Biochemist: The target is a response regulatory domain-containing protein from Chloroflexota, possibly just one domain of it, and the binder is an 85-residue minibinder.

Target sequence: MDGRHHILVVEDEKDWREDIFRENLEGAGYRVTTSSSYDEAIAALTRLAFDLVVIDVNLTGQRGNQDGIRVLEQIAYRGHRAKAIVVSGSKNRAMAAENVKRFQPVAFLDKSKFDVTEFLALIEETLAGDQ

Starting binder: MSEELKELKEKIKELAKVLRNYREEGIVLSPEEYEAFEKMFKILQDAIIEIQKNGEKISPELAKNFREFKTELKLFKLEMDLQNQ

A model of the two together, with the target as the first chain:
């Protein structure tokens, strides 16, 4: 019924999840499912298929948390074909970069330098390349 | 599209561009400057809502411009909050 590309947003911070990611992605014509935790993300991935996932590295706010990387591991382990864009706050981005590289995400973005126009263009280009 | 919608579209586009240019240059808004932009956003939001209540459809471009303005304002708010810690 819904022919739009379907994007999963995994982000615990409400402003980022709802006001920045969901609102702009839905406004650009995508179907969006959100998850605010590792457990919610896994539940969504179990029930639904996605074309792309947007994943924040830290899903708890606690220093050093990398639950977003655990979501990436589950996507790879389960053989999901969704492409991934990873986002991170600037403080721990360098430490997460090594752990993220092996999953070959489309991009690893710094939230402190977030550009919504570039973000949407990247997603459009990524999803236009299917087939 | 009505003349009111055309004027709103251009005003919102201009405001979003101003905020984006500030952010690209590394300019941080004062609390007073942020509040002025926030007031302007709410006035524009109310105007769009009133136009929709009167049965006029907003164009995809106006909706996009409004979302961009809202996003730029949110990004400034989040950055301001980090600077105050």
């Amino acid at each position: 019924m819904d022919g739009r590309h379907h994007i999963l947003v995994v982000e615990d911070e409400k402003d980022w999840r709802e006001d920045i990611f969901r609102e702009n992605l839905e406004g650009a014509g995508y179907r969006v499912t959100t998850s605010s935790s590792y457990d919610e993300a896994i539940a969504a991935l179990t029930r639904l298929a996605f074309d792309l996932v947007v994943i924040d590295v830290n899903l708890t706010g606690q220093r050093g948390n990398q639950d977003g990387i655990r979501v990436l591991e589950q996507i790879a382990y389960r053989g999901h074909r969704a492409k991934a864009i990873v986002v991170s706050g600037s403080k721990n981005r360098a430490m997460a970069a090594e752990n993220v590289k092996r999953f070959q995400p489309v991009a690893f973005l710094d939230k402190s330098k977030f550009d919504v126009t570039e973000f949407l263009a990247l997603i459009e280009e990524t999803l236009a390349g299917d087939q | 599209m009505s003349e009111e919608l055309k004027e709103l579209k251009e005003k919102i586009k201009e405001l979003a561009k101003v905020l984006r240019n500030y952010r690209e240059e590394g300019i941080v808004l004062s609390p007073e400057e942020y509040e002025a932009f926030e007031k302007m956003f709410k006035i524009l939001q109310d105007a769009i809502i009133e136009i929709q209540k009167n049965g006029e459809k907003i164009s995809p471009e106006l909706a996009k411009n409004f979302r961009e303005f809202k996003t730029e304002l949110k990004l400034f708010k989040l950055e301001m909050d980090l600077q105050n810690q």

Where is the site?

Structural biologist: It takes in the target's helical stretch from D15 to A28, the K111 to D115 loop, and the helix beginning at V116. The binder faces it with helices 1 and 3. All structures and outcomes here are computed, not measured.

Biochemist: The first trial is K70->E, in binder helix 3. The lysine forms a salt bridge with target E23.

Structural biologist: Predicted binding is greatly reduced, and no reliable pose emerges. Two carboxylates facing each other probably repel.

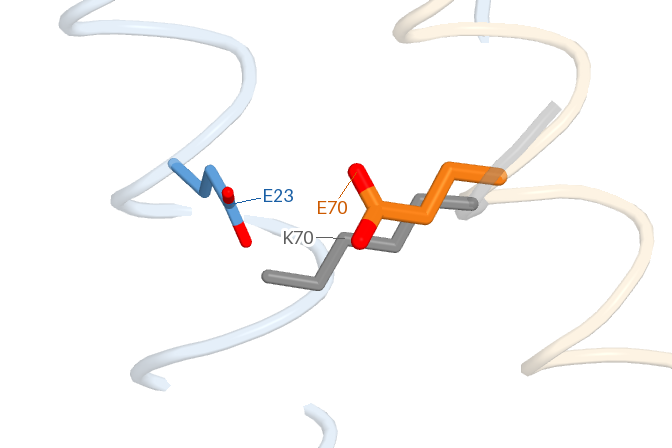
K70->E beside target E23, with the old side chain gray, the new one orange and target residues blue. The close-ups each come from a single predicted structure, whose polar contacts are dashed; the discussion ignores those that don't recur across predictions.

Biochemist: What about R67->K? This helix 3 arginine rests on target E23 and G27 and hydrogen-bonds to the G27 backbone.

Structural biologist: Predicted binding is sharply reduced, leaving the placement uncertain. Lysine keeps the charge, so arginine's reach or its guanidinium group likely matters.

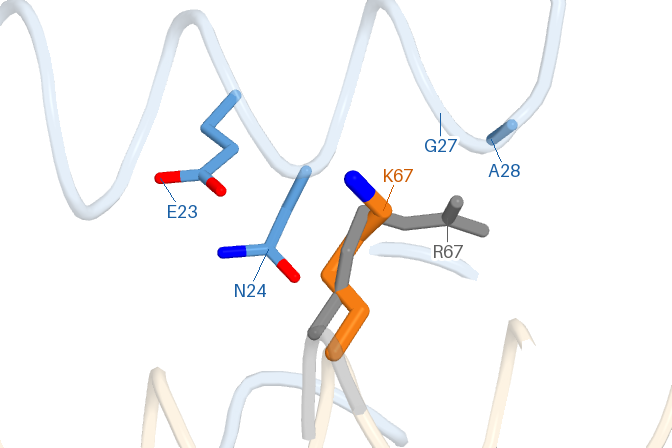
R67->K near target E23, N24, G27 and A28.

Biochemist: Next is L75->W in helix 3, where leucine lies against target W16 and F114.

Structural biologist: Predicted binding is much reduced, with no dependable model of the complex. Tryptophan is hydrophobic too, but may be too bulky here.

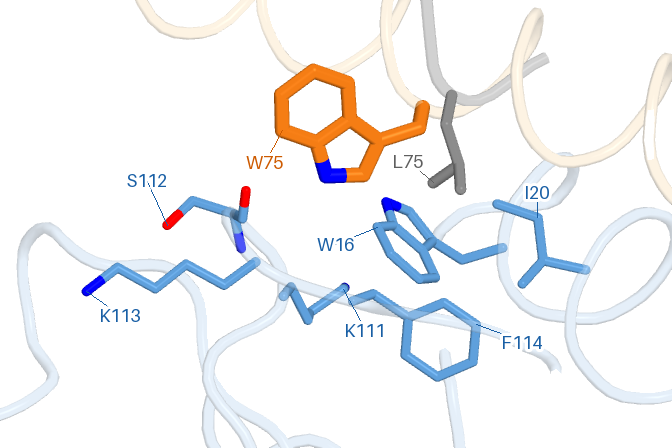
L75->W with target W16, I20 and K111 to F114.

Biochemist: And R67->E, replacing the arginine that reaches target G27?

Structural biologist: Again predicted binding is greatly reduced, and the pose is unresolved. Glutamate cannot donate that hydrogen bond, and may also repel target E23.

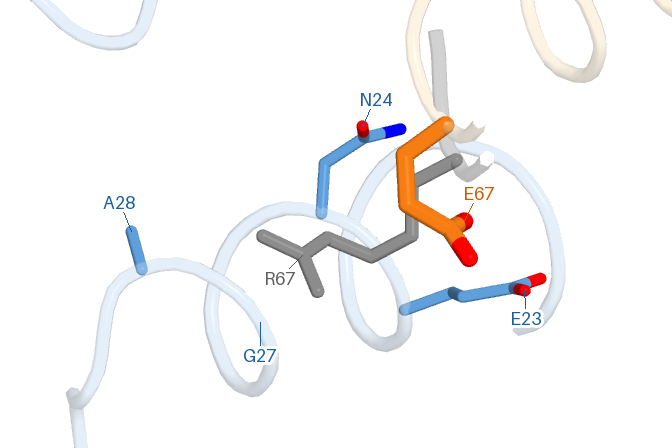
R67->E near target E23, N24, G27 and A28.

Biochemist: T71->L changes a helix 3 threonine that hydrogen-bonds to target N24 and touches V116.

Structural biologist: Predicted binding is severely reduced, with no trustworthy pose. Leucine lacks the hydroxyl and adds bulk, and either could be responsible.

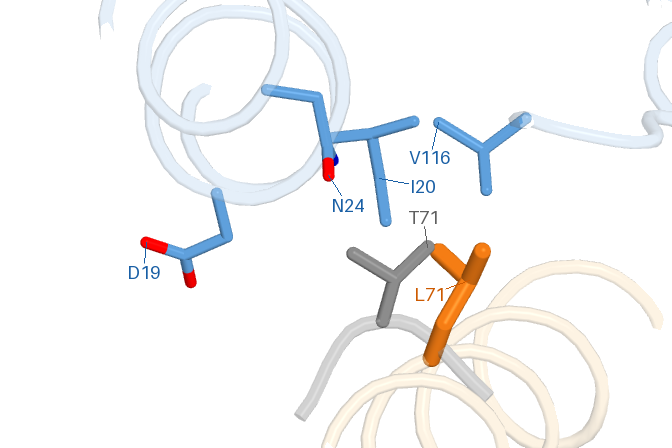
T71->L among target D19, I20, N24 and V116.

Biochemist: How does K74->N fare? This helix 3 lysine lies along target I20 and forms salt bridges with D15 and D19.

Structural biologist: The binder finds no convincing position, and predicted binding is greatly reduced. Short, neutral asparagine presumably cannot satisfy that acidic patch.

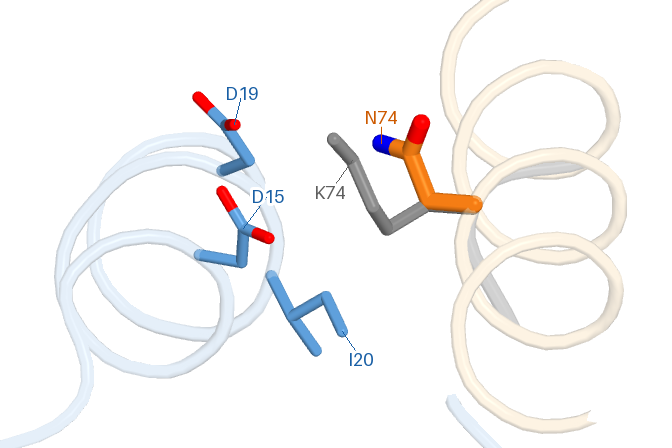
K74->N facing target D15, D19 and I20.

Biochemist: E68->P replaces a helix 3 glutamate that only grazes target T117.

Structural biologist: Predicted binding is strongly reduced, and the docking becomes uncertain. Such a light contact hardly explains that; more likely, proline distorts the main binding helix.

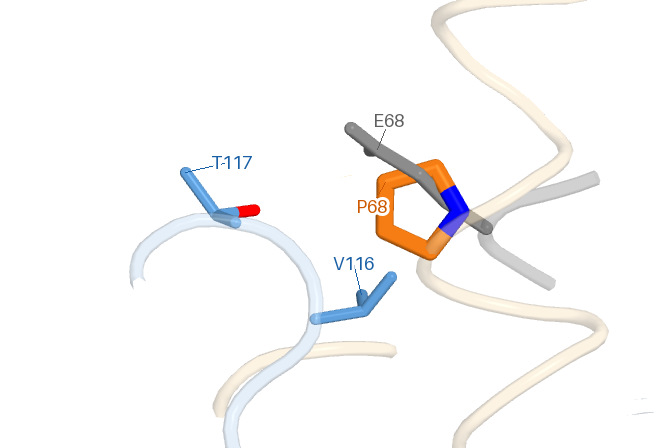
E68->P beside target V116 and T117.

Biochemist: What of K74->D, at the lysine paired with target D15 and D19?

Structural biologist: Predicted binding is far reduced, again without a credible pose. Like asparagine, aspartate gives up length and positive charge, and it probably adds repulsion.

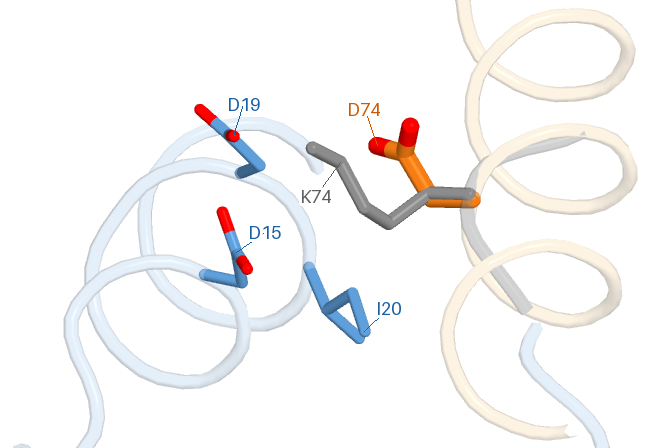
K74->D, laid onto the earlier design's pose, with target D15, D19 and I20.

Biochemist: M80->I is also in helix 3, at a methionine with no lasting target contact.

Structural biologist: Predicted binding is essentially unchanged. Isoleucine doesn't engage the target either. The starting design remains the template, meaning the best design so far, on which each replacement is made.

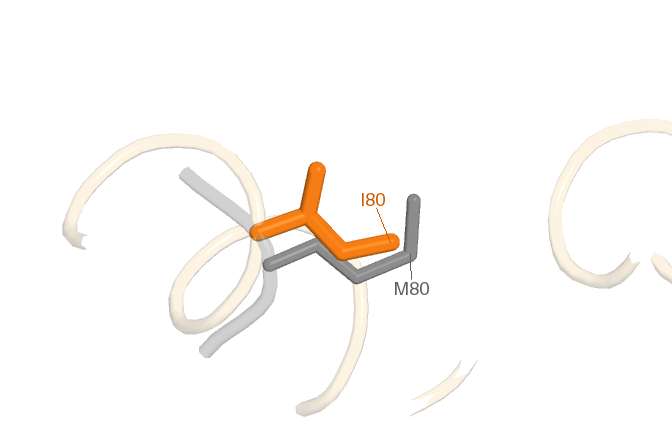
M80->I, with no target residue close enough to draw.

Biochemist: In helix 1, E24->H replaces a glutamate sitting close to target D115.

Structural biologist: Predicted binding is improved, and this becomes the template. H24 packs against target K113 and makes a backbone hydrogen bond with it. Binder E79 also bonds to the K113 backbone, and R67 now touches target N24. Relief of repulsion from D115 is a likely contributor.

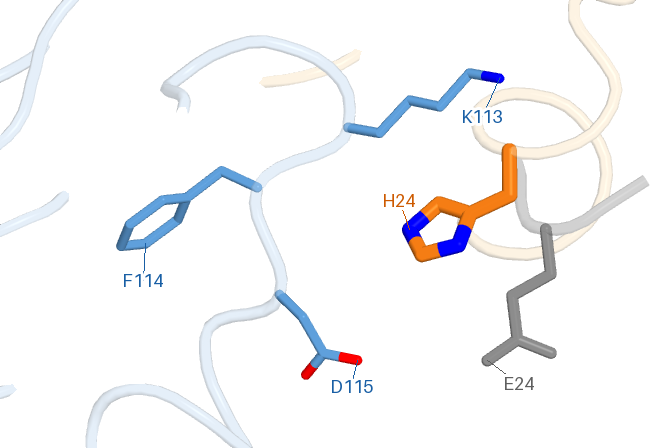
E24->H beside target K113, F114 and D115.

Biochemist: With H24 in place, what does R67->N do? The arginine contacts target E23, N24 and G27.

Structural biologist: It leaves predicted binding reduced. Asparagine hydrogen-bonds to target N24, but seems too short to reach the G27 backbone.

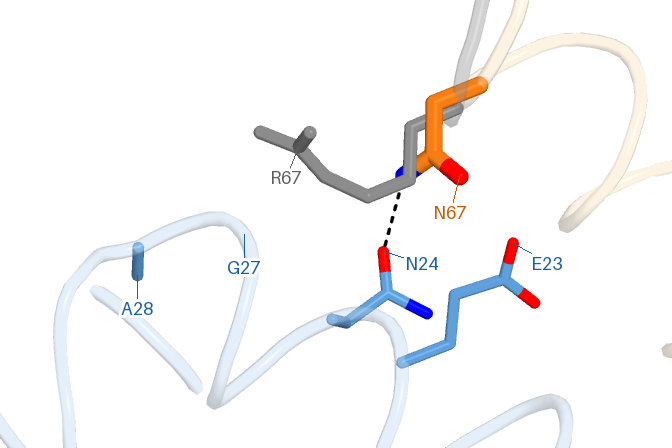
R67->N near target E23, N24, G27 and A28.

Biochemist: And R67->V, at that same arginine?

Structural biologist: Predicted binding is greatly reduced. Valine touches target E23 and N24 but loses G27. Binder T71 gains contact with target I20, while H24 and E79 both let go of K113, suggesting that the whole binder shifts.

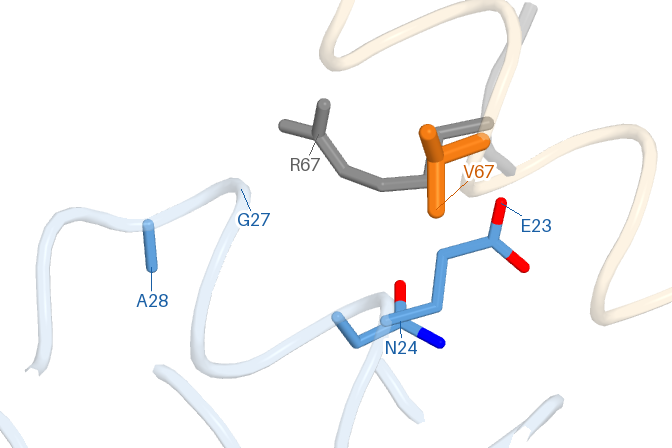
R67->V near target E23, N24, G27 and A28.

Biochemist: K70->L puts a hydrophobic side chain where lysine pairs with target E23.

Structural biologist: Predicted binding is reduced. Leucine makes no persistent contact, and binder H24 leaves target K113, although E68 gains V116 and T117, and T71 gains I20. Together with the glutamate trial, this suggests that the salt bridge matters.

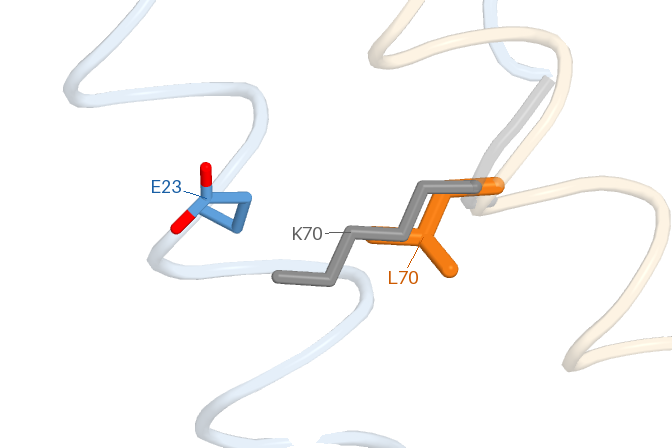
K70->L beside target E23.

Biochemist: E72->Y changes a helix 3 glutamate that has no stable contact with the target.

Structural biologist: Predicted binding is greatly improved, so Y72 joins H24 in the template. The tyrosine packs against target D115 and V116, and hydrogen-bonds to D115, T117 and the backbone of V116 and T117. Binder R20 gains a salt bridge with D115 and packs on T117, while H24 trades K113 for D115. The ring probably spans a gap, bringing its hydroxyl to the start of the target helix, and removing a negative charge may also help.

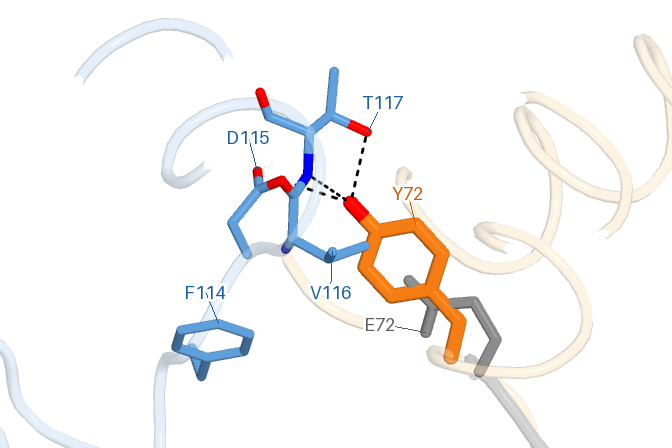
E72->Y with target F114, D115, V116 and T117.

Biochemist: E38->K reverses a charge in helix 2, where the glutamate keeps no regular target contact.

Structural biologist: Predicted binding is about unchanged, and the template stays. Lysine is likewise out of contact. Binder H24 stops packing on target D115, with no evident cost.

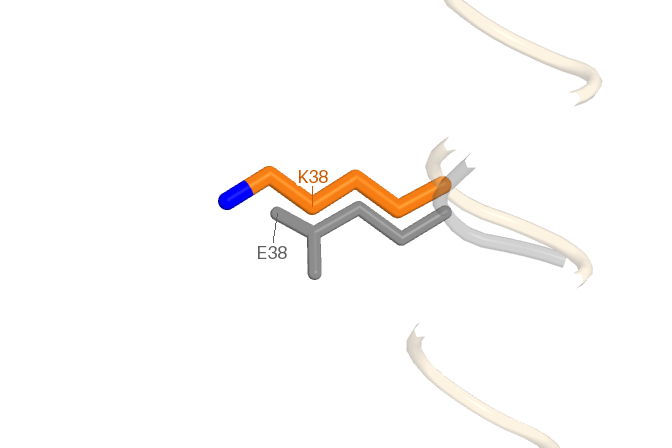
E38->K, with no target residue near enough to show.

Biochemist: What about R67->Y? In this template the arginine rests on target G27 and bonds to its backbone.

Structural biologist: Here predicted binding is reduced. Tyrosine lies against target E23 instead, and binder H24 loses its packing on D115. Size alone apparently cannot substitute for arginine's hydrogen bond.

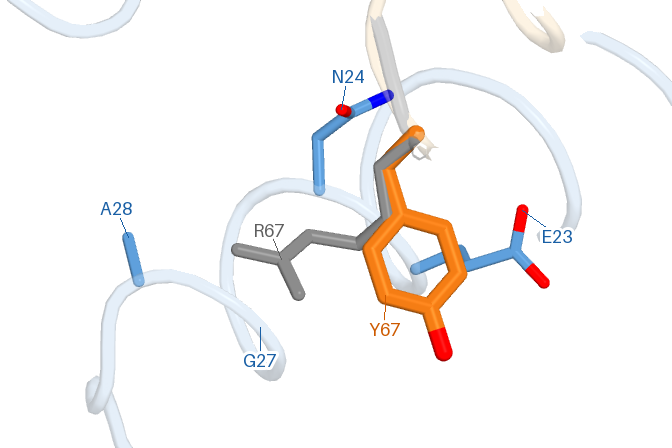
R67->Y near target E23, N24, G27 and A28.

Biochemist: R20->F is in helix 1. The arginine packs against target D115 and T117, with salt bridges to D115 and E118.

Structural biologist: Predicted binding is reduced. Phenylalanine preserves the packing but not the salt bridges, which is the likely cost. Binder Y72 also loses its bond to the target's V116 backbone, though L75 gains contact with F114.

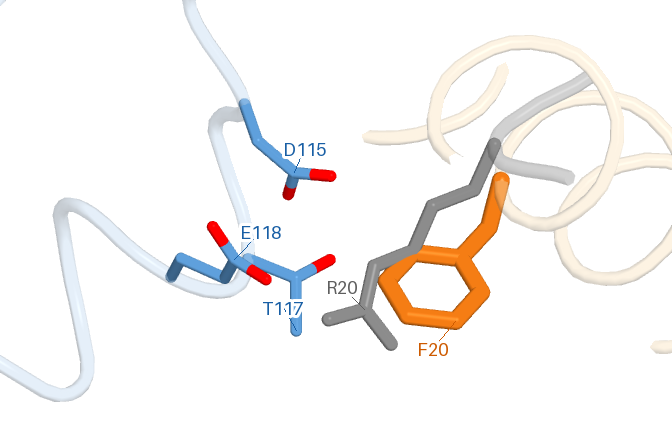
R20->F facing target D115, T117 and E118.

Biochemist: T71->V swaps a hydroxyl for a methyl. The threonine touches target I20 and V116 and hydrogen-bonds to N24.

Structural biologist: The result is reduced predicted binding. Valine keeps the packing but loses the hydrogen bond, and binder R20, E68 and K70 each lose some packing, while R67 gains contact with target N24. Since valine is nearly threonine's shape, the hydroxyl probably matters, which fits the leucine trial too.

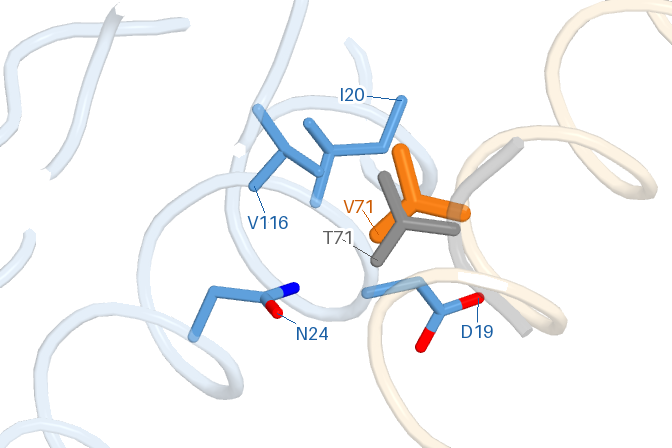
T71->V among target D19, I20, N24 and V116.

Biochemist: Which design is best overall?

Structural biologist: The one carrying E24->H/E72->Y. Its predicted binding is greatly improved over the start, and its interface is modelled with confidence.

Final binder: MSEELKELKEKIKELAKVLRNYRHEGIVLSPEEYEAFEKMFKILQDAIIEIQKNGEKISPELAKNFREFKTYLKLFKLEMDLQNQ

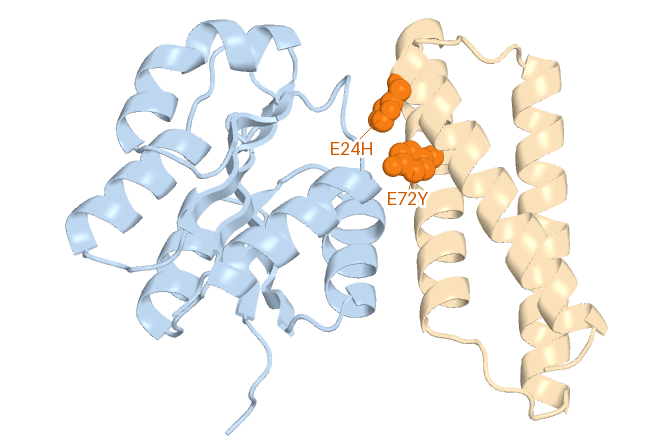
The whole final complex, with the target pale blue, the binder pale orange and side chains that differ from the start as orange spheres.

Biochemist: So what does this target want from a binder?

Structural biologist: The predictions favor positive side chains opposite its acids: binder K74 at D15 and D19, K70 at E23, and R20 at D115 and E118. They also favor specific hydrogen bonding, with arginine at 67 for the G27 backbone, threonine at 71 for N24, and tyrosine at 72 for D115 to T117. Histidine suits position 24 better than glutamate, and leucine at 75 fits against target W16 and I20. Binder L78 on W16 and R23 on the loop backbone complete the interface, though neither is varied here.

The things to avoid are acids facing the target's acids, hydrophobic replacements for those salt bridges and hydrogen bonds, tryptophan's bulk at 75, and proline within helix 3. The replacements at 38 and 80, away from the target, make little predicted difference.